# Antibody substitutions against an Arm DNA-binding domain-containing protein

Target, from Phocaeicola sartorii: MATVNFYLDTRRAKANNKYPIKLRIQHESKLLLSTGFDSTIEAWDGSCYNKKEPNYKYKNAALRNIFVAVEN

Starting Fv, numbered sequentially along each chain: VH: QVQLQQSGAELVRPGTSVKVSCKASGYTFTDYSMQWIKQRPGQGLEWIGVIYTSNGDTDYNANFKGKATLTADKSSSIVYMQLSSLTSDDSAVYFCARRSVETGNALAYWGQGTTLTVSS VL: DVVMTQTPLSLPVSLGDQASISCSSSQSLDGFEAPGKLHWYLQKPGQSPKLLIYKVSDRASGVPDRFSGSGSGTYFTLKISRVEAEDLGVYFCSQSRNNRYTFGGGTKLEIK

In silico complex, binder last:
Amino acid sequence: MATVNFYLDTRRAKANNKYPIKLRIQHESKLLLSTGFDSTIEAWDGSCYNKKEPNYKYKNAALRNIFVAVEN
Amino acid sequence: QVQLQQSGAELVRPGTSVKVSCKASGYTFTDYSMQWIKQRPGQGLEWIGVIYTSNGDTDYNANFKGKATLTADKSSSIVYMQLSSLTSDDSAVYFCARRSVETGNALAYWGQGTTLTVSS
Amino acid sequence: DVVMTQTPLSLPVSLGDQASISCSSSQSLDGFEAPGKLHWYLQKPGQSPKLLIYKVSDRASGVPDRFSGSGSGTYFTLKISRVEAEDLGVYFCSQSRNNRYTFGGGTKLEIK
């Protein structure tokens, strides 16, 4: 029974107030993966980008593809 | 400690405009958007809109387009809401509110509210 | 926008009763873009709303475990196992997709 979610890693700011988006996989133990995406806090709605992010629909589709691939 | 301090109560006449403020402290102002919510006496909560404080972009509830205007002053960490062409329907308490990263986009922080009374 | 419908509008109780409040949404709040977009607030008289439950079922800091949230899709429930005087007030459900908010009409929890 694994749980999978994206989260914004706010422990270290990157340039331009961007933070990396990580993928957390929780099954008996925790695995954290880099997604290669980043976001400001303002543009991240806790699970995906909001309209503040340029091209947010395309970026959310890319994140969804990562999510589906990890579930398999 | 995050704090949202709103300006005081307003008593105004119909047909005028009013500007309500929300002063933010305890965090980096441009990292978080600010929400505004209306509550008529004895009524529920109605979302007015959001301002993205990094650049001033806004998104409004259609019911408030043309009624409410949100602006932000980065240097003072204040968000303003201007309400125009006031009528008695605008009499309400108005809240500013902000999310917390830990709670997703649930509104974890609320201002104390500003009561607006529109009376002839 | 997603319409939130909340029932009942008024819920009279005796102290110690179990209470249940329902909230439905006009669109599913499941799926990748929507997970964790259903929240509950309590507003006591003369106060600002206070976050009670976020992401369907997670209790905010300081919220006692007699409060529980559940649900998925378009139907969600807030339950209070034993009502205390401090629980009285108006409860609102809310959705928050795309950093836009809509609220249920509220449920007033009050003494019989």

All structures and effects on binding were computed, not measured.

## Round 1: VH Y52V, S54T and R99H

VH Tyr52 lay against target Glu42 and Lys52, VH Ser54 hydrogen-bonded to Glu42, and VH Arg99 bonded to the target backbone at Ile41 and Trp44. Bottom line on this trio: much poorer predicted binding, so the starting design remained the running best. No reliable pose emerged, though shortening Tyr52 and Arg99 plausibly cost reach.

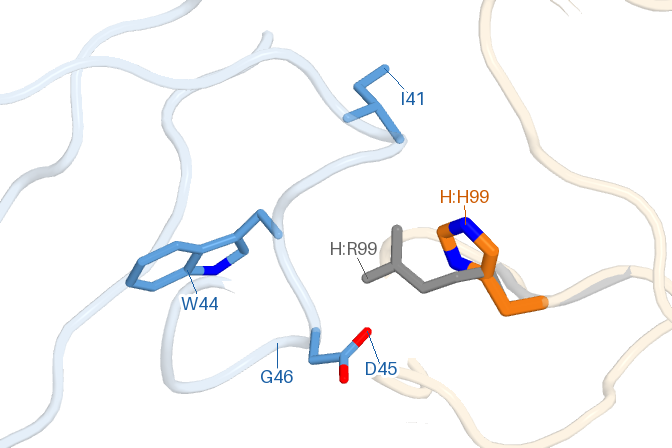
VH R99H overlaid on the earlier pose near target Ile41, Trp44 and Asp45, with the old side chain gray, the new one orange and target residues blue. Throughout, dashed lines are the polar contacts of just the one model drawn; some don't hold up in repeat predictions, and the text doesn't count them.

## Round 2: VH D31Y and R99S

VH Asp31 touched target Ile41 and shared a backbone hydrogen bond with Glu42, while VH Arg99 held the target backbone. Engineered into the running best, the pair greatly loosened predicted binding. The pose was uncertain, but serine was probably too short to replace arginine's contacts.

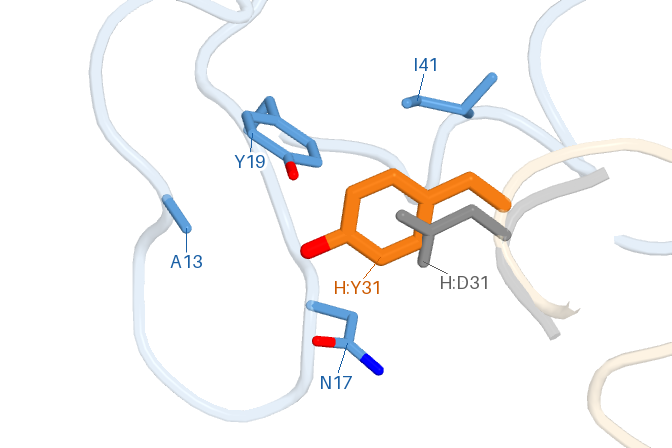
VH D31Y overlaid on the earlier pose near target Asn17, Tyr19 and Ile41.

## Round 3: VH Y52N, VH N105K and VL K37N

VH Tyr52 covered target Glu42 and Lys52, VH Asn105 rested on Asp45, and VL Lys37 bonded to Asp45's backbone. Let's talk about this combination: it hurt predicted binding badly. With no dependable pose, the cause stayed unclear. Placing lysine near an acid evidently did not rescue it.

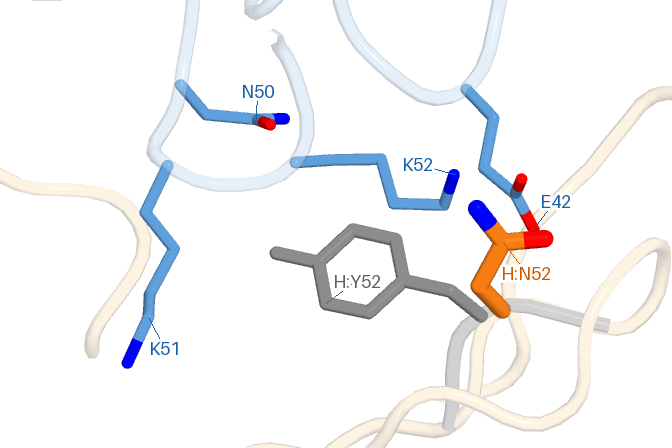
VH Y52N overlaid on the earlier pose near target Glu42 and Lys52.

## Round 4: VH R99N and VL N98D

VH Arg99 bonded to the target backbone, and VL Asn98 used its own backbone to bond to target Asp45. Binding-wise, the variant was predicted to be impaired. Its placement was unresolved, but removing a positive charge and adding a negative one near Asp45 may have been unfavorable.

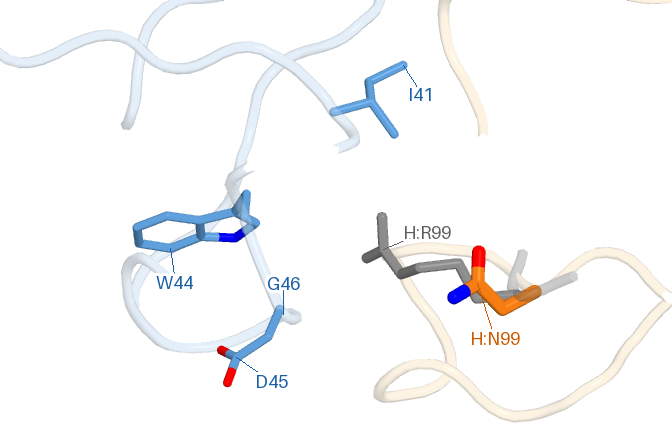
VH R99N beside target Ile41, Trp44 and Asp45.

## Round 5: VH D59T and VL K37Y

VH Asp59 formed a salt bridge with target Lys51, and VL Lys37 bonded to the Asp45 backbone. Swapped into the running best, these substitutions barely altered predicted binding and were not kept. Thr59 made no lasting contact and Tyr37 only grazed target Ser47 and Cys48, suggesting that neither original bond was essential.

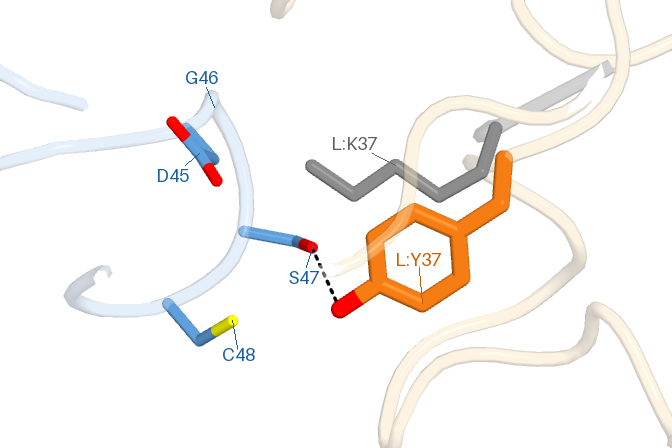
VL K37Y beside target Asp45, Ser47 and Cys48.

## Round 6: VH T30I and Y52L

VH Thr30 brushed target Glu42, while VH Tyr52 lay across Glu42 and Lys52. Bottom line on the pair: poorer predicted binding. No trustworthy pose resulted, though branched leucine may have fitted poorly where the flat ring had been.

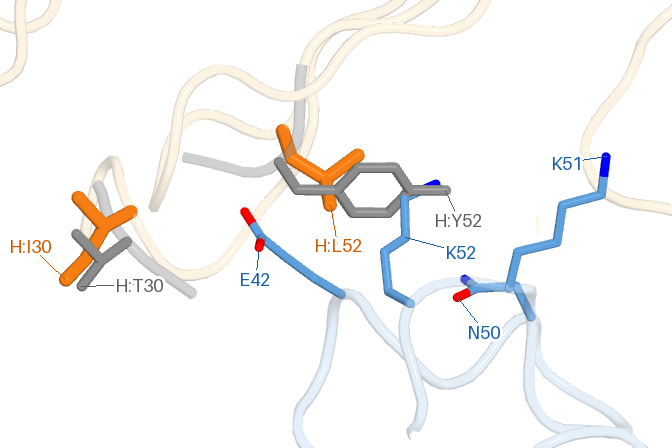
VH Y52L and T30I beside target Glu42 and Lys52.

## Round 7: VH T30Y and D59W

VH Thr30 hardly reached target Glu42, and VH Asp59 paired with Lys51. Engineered into the running best, the two aromatics sharply loosened predicted binding and left the pose undetermined. Since round 5 had tolerated losing that salt bridge, added bulk seemed the likelier cause.

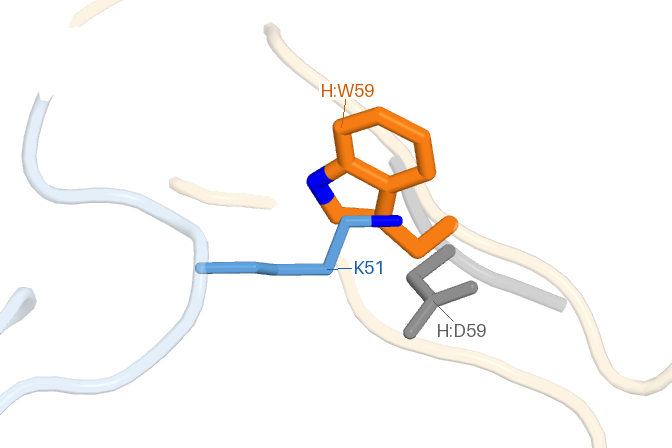
VH D59W overlaid on the earlier pose near target Lys51.

## Round 8: VH S54D and VL E33Y

VH Ser54 hydrogen-bonded to target Glu42, and VL Glu33 formed a salt bridge with Arg64 on a target helix. Let's talk about this pair: it left predicted binding about the same and was set aside.

Tyr33 settled against target Phe6, Ser47, Arg64 and Phe67 and bonded to Arg64's backbone, while Asp54 only skimmed Lys52. VH Asp31 and Thr53 lost bonds to Glu42, and VH Asp59 lost its salt bridge. New aromatic packing may have offset those losses.

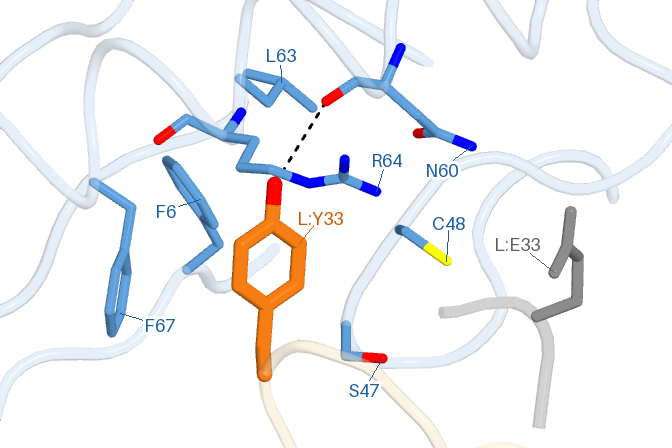
VL E33Y near target Phe6, Arg64 and Phe67, with the old binder overlaid on the new pose.

## Round 9: VH Y52R and VL F32W

VH Tyr52 contacted target Glu42 and Lys52, and VL Phe32 nestled among Phe6, Cys48, Leu63, Arg64 and Phe67. Binding-wise, the modelled variant was severely impaired. Without a credible pose, I could only infer that tryptophan crowded the largely hydrophobic patch or that arginine repelled Lys52.

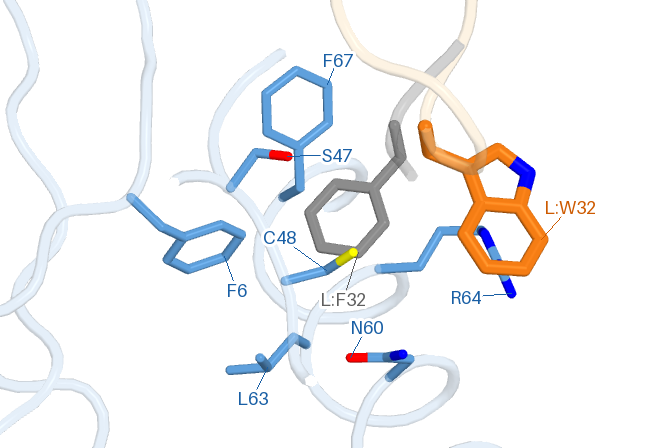
VL F32W overlaid on the earlier pose near target Phe6, Leu63 and Phe67.

## Round 10: VH S54H and V101M

VH Ser54 bonded to target Glu42, and VH Val101 leaned on Ile41. Swapped into the running best, the substitutions impaired predicted binding. The pose was doubtful, and either larger side chain might have lacked room.

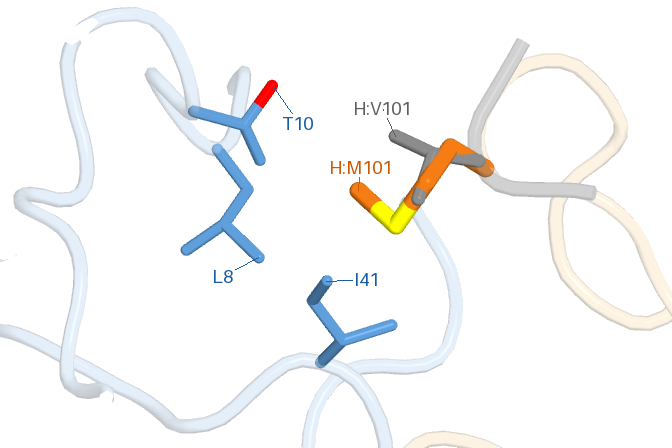
VH V101M beside target Leu8, Thr10 and Ile41.

## Round 11: VH S54V, VH G104R and VL F32D

VH Ser54 bonded to target Glu42, VH Gly104 grazed Asp45 and Gly46, and VL Phe32 filled the hydrophobic patch. Bottom line on these three: poorer predicted binding. No pose was convincing, but putting a carboxylate among nonpolar side chains was a plausible cost.

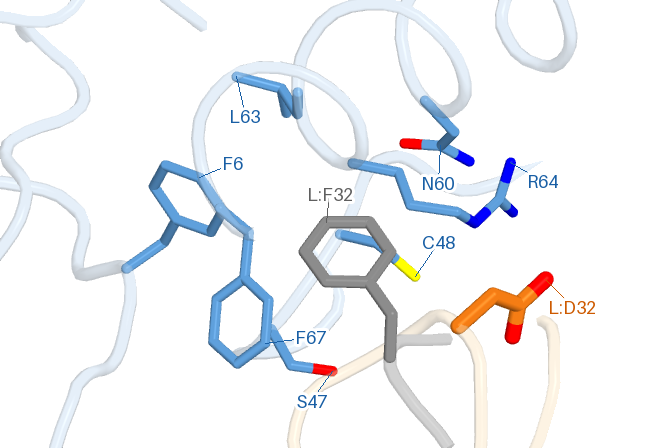
VL F32D overlaid on the earlier pose near target Phe6, Leu63 and Phe67.

## Round 12: VH V101G and VL E33Q

VH Val101 touched target Ile41, and VL Glu33 paired with Arg64. Engineered into the running best, the substitutions roughly preserved predicted binding and were not adopted.

Gly101 had no consistent contact, while VH Arg99 gained one with target Asp45. Gln33 bonded to the target backbone at Phe6 and Ser47 and touched Phe67. As in round 8, other contacts apparently could replace the salt bridge.

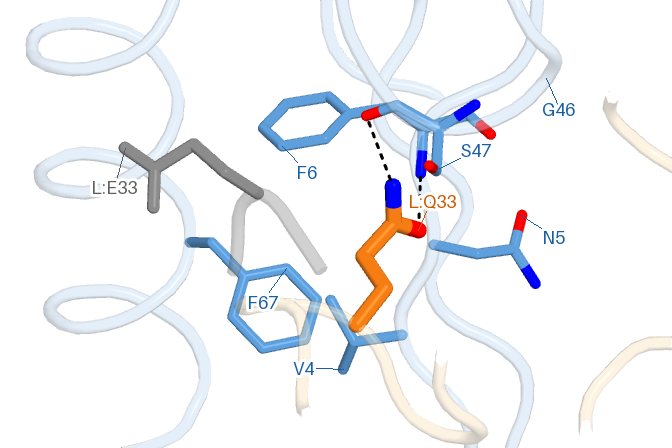
VL E33Q near target Phe6, Ser47 and Phe67, with the old binder overlaid on the new pose.

## Round 13: VH G104N and N105Y

VH Gly104 skimmed target Asp45 and Gly46, and VH Asn105 rested on Asp45. Let's talk about these neighbors: they helped predicted binding, and the variant became the running best.

Tyr105 spread over target Trp44, Asp45 and Gly46 and hydrogen-bonded to the Ile41 backbone. Asn104 only brushed Gly46, and VH Asp31 lost its backbone bond to Glu42. A ring that covered the loop while donating a hydrogen bond offered a likely explanation, though neither substitution was tested alone.

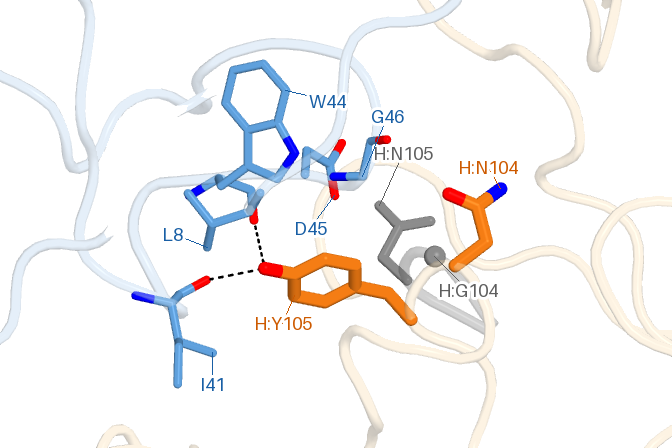
VH N105Y and G104N beside target Ile41, Trp44, Asp45 and Gly46.

## Round 14: VH D31E and VL P35F

In the new running best, VH Asp31 formed a salt bridge with target Lys14, and VL Pro35 touched Ser47. Binding-wise, this variant was predicted to be improved, and both substitutions were carried forward.

Glu31 contacted target Asn17 and hydrogen-bonded to Tyr19, Phe35 reached Asn5 on a target strand, and VL Lys37 gained a bond to Ser47. The longer side chains may have helped by engaging the edges of the site.

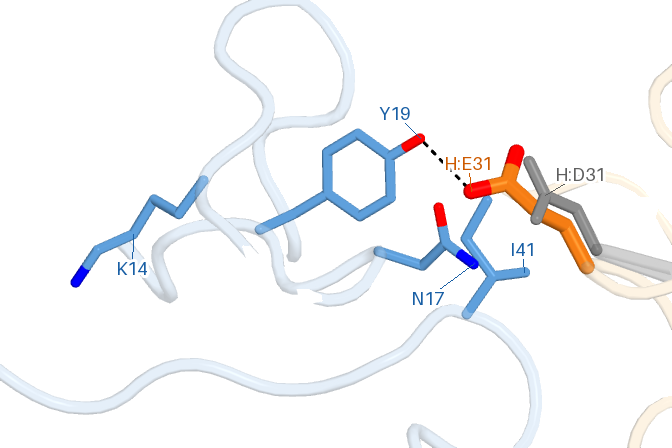
VH D31E beside target Lys14, Asn17 and Tyr19.

## Round 15: VH T30L and Y52M

VH Thr30 lightly touched target Glu42, and VH Tyr52 still covered Glu42 and Lys52. Swapped into the running best, the pair made little difference to predicted binding and was not retained.

Leu30 made no stable contact, but Met52 kept both of tyrosine's partners. VH Ser33 gained packing on Glu42, while VH Asn55 lost a bond to Lys52 and VH Arg99 lost bonds to the Ile41 and Glu42 backbone. Long, flexible and uncharged, methionine perhaps mimicked the ring better than earlier replacements, although the background had also changed.

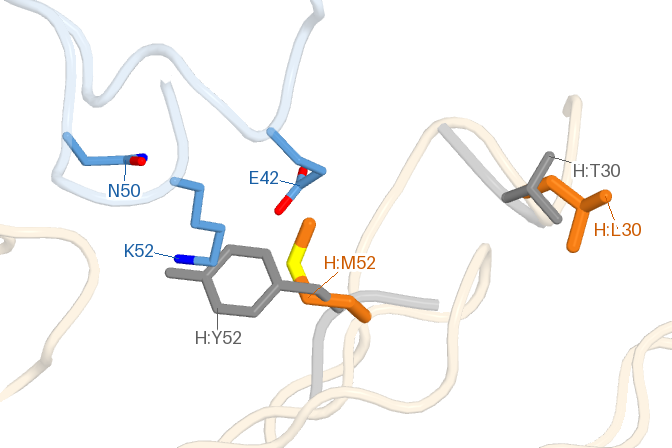
VH Y52M and T30L beside target Glu42, Asn50 and Lys52.

## Round 16: VH S33T, VH R99M and VL A34G

VH Ser33 bonded through its backbone to target Glu42, and VL Ala34 grazed Ser47. VH Arg99 bonded to the target backbone at Ile41, Glu42 and Trp44 and formed a salt bridge with Asp45. Bottom line on this trio: greatly improved predicted binding, and all three were kept.

Met99 lay against Ile41, Thr33 pressed on Glu42, and Gly34 still only brushed Ser47. VL Asn99 gained a bond to the Trp44 backbone and packing on Asp45, while VL Glu33 lost contact with Cys48. Unlike histidine, serine or asparagine, methionine offered a long nonpolar chain suited to Ile41. VH Tyr105 and VL Asn99 may also have made arginine's bonds dispensable, but no variant separated these effects.

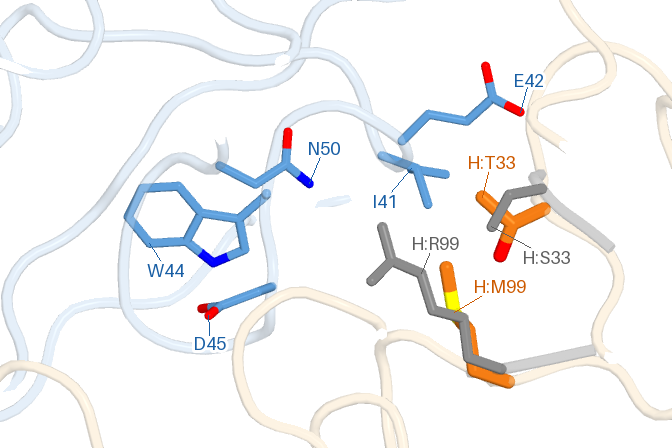
VH R99M and S33T beside target Ile41, Glu42, Trp44 and Asp45.

## The resulting design

The overall best combined VH D31E, S33T, R99M, G104N and N105Y with VL A34G and P35F. It had a confidently modelled interface and far better predicted binding than the start.

Final Fv: VH: QVQLQQSGAELVRPGTSVKVSCKASGYTFTEYTMQWIKQRPGQGLEWIGVIYTSNGDTDYNANFKGKATLTADKSSSIVYMQLSSLTSDDSAVYFCARMSVETNYALAYWGQGTTLTVSS VL: DVVMTQTPLSLPVSLGDQASISCSSSQSLDGFEGFGKLHWYLQKPGQSPKLLIYKVSDRASGVPDRFSGSGSGTYFTLKISRVEAEDLGVYFCSQSRNNRYTFGGGTKLEIK

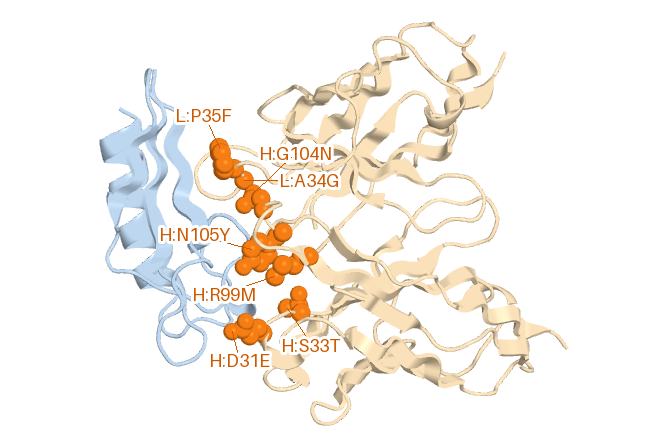
The final complex, with the target pale blue, the binder pale orange and side chains differing from the start as orange spheres.

## What the target wanted

The predictions favored nonpolar cover for target Ile41, supplied by VH Tyr32, Met99, Val101 and Tyr105, and a phenylalanine at VL 32 against target Phe6, Leu63 and Phe67. Around target Glu42 to Ser47, they favored hydrogen-bonding partners: VH Thr53, Ser54 and Tyr105, and VL Lys37, Asn98 and Asn99. VH 52 suited tyrosine or methionine across Glu42 and Lys52. At the edges, VH Glu31 reached Tyr19 and VL Phe35 reached Asn5, while the salt bridges to Lys51 and Arg64 looked replaceable.

The choices to avoid were shorter polar residues at VH 99, short, branched or positive ones at VH 52, bulky or branched ones at VH 54, and tryptophan or aspartate at VL 32. All were tried alongside other substitutions, so these cautions remained inferences.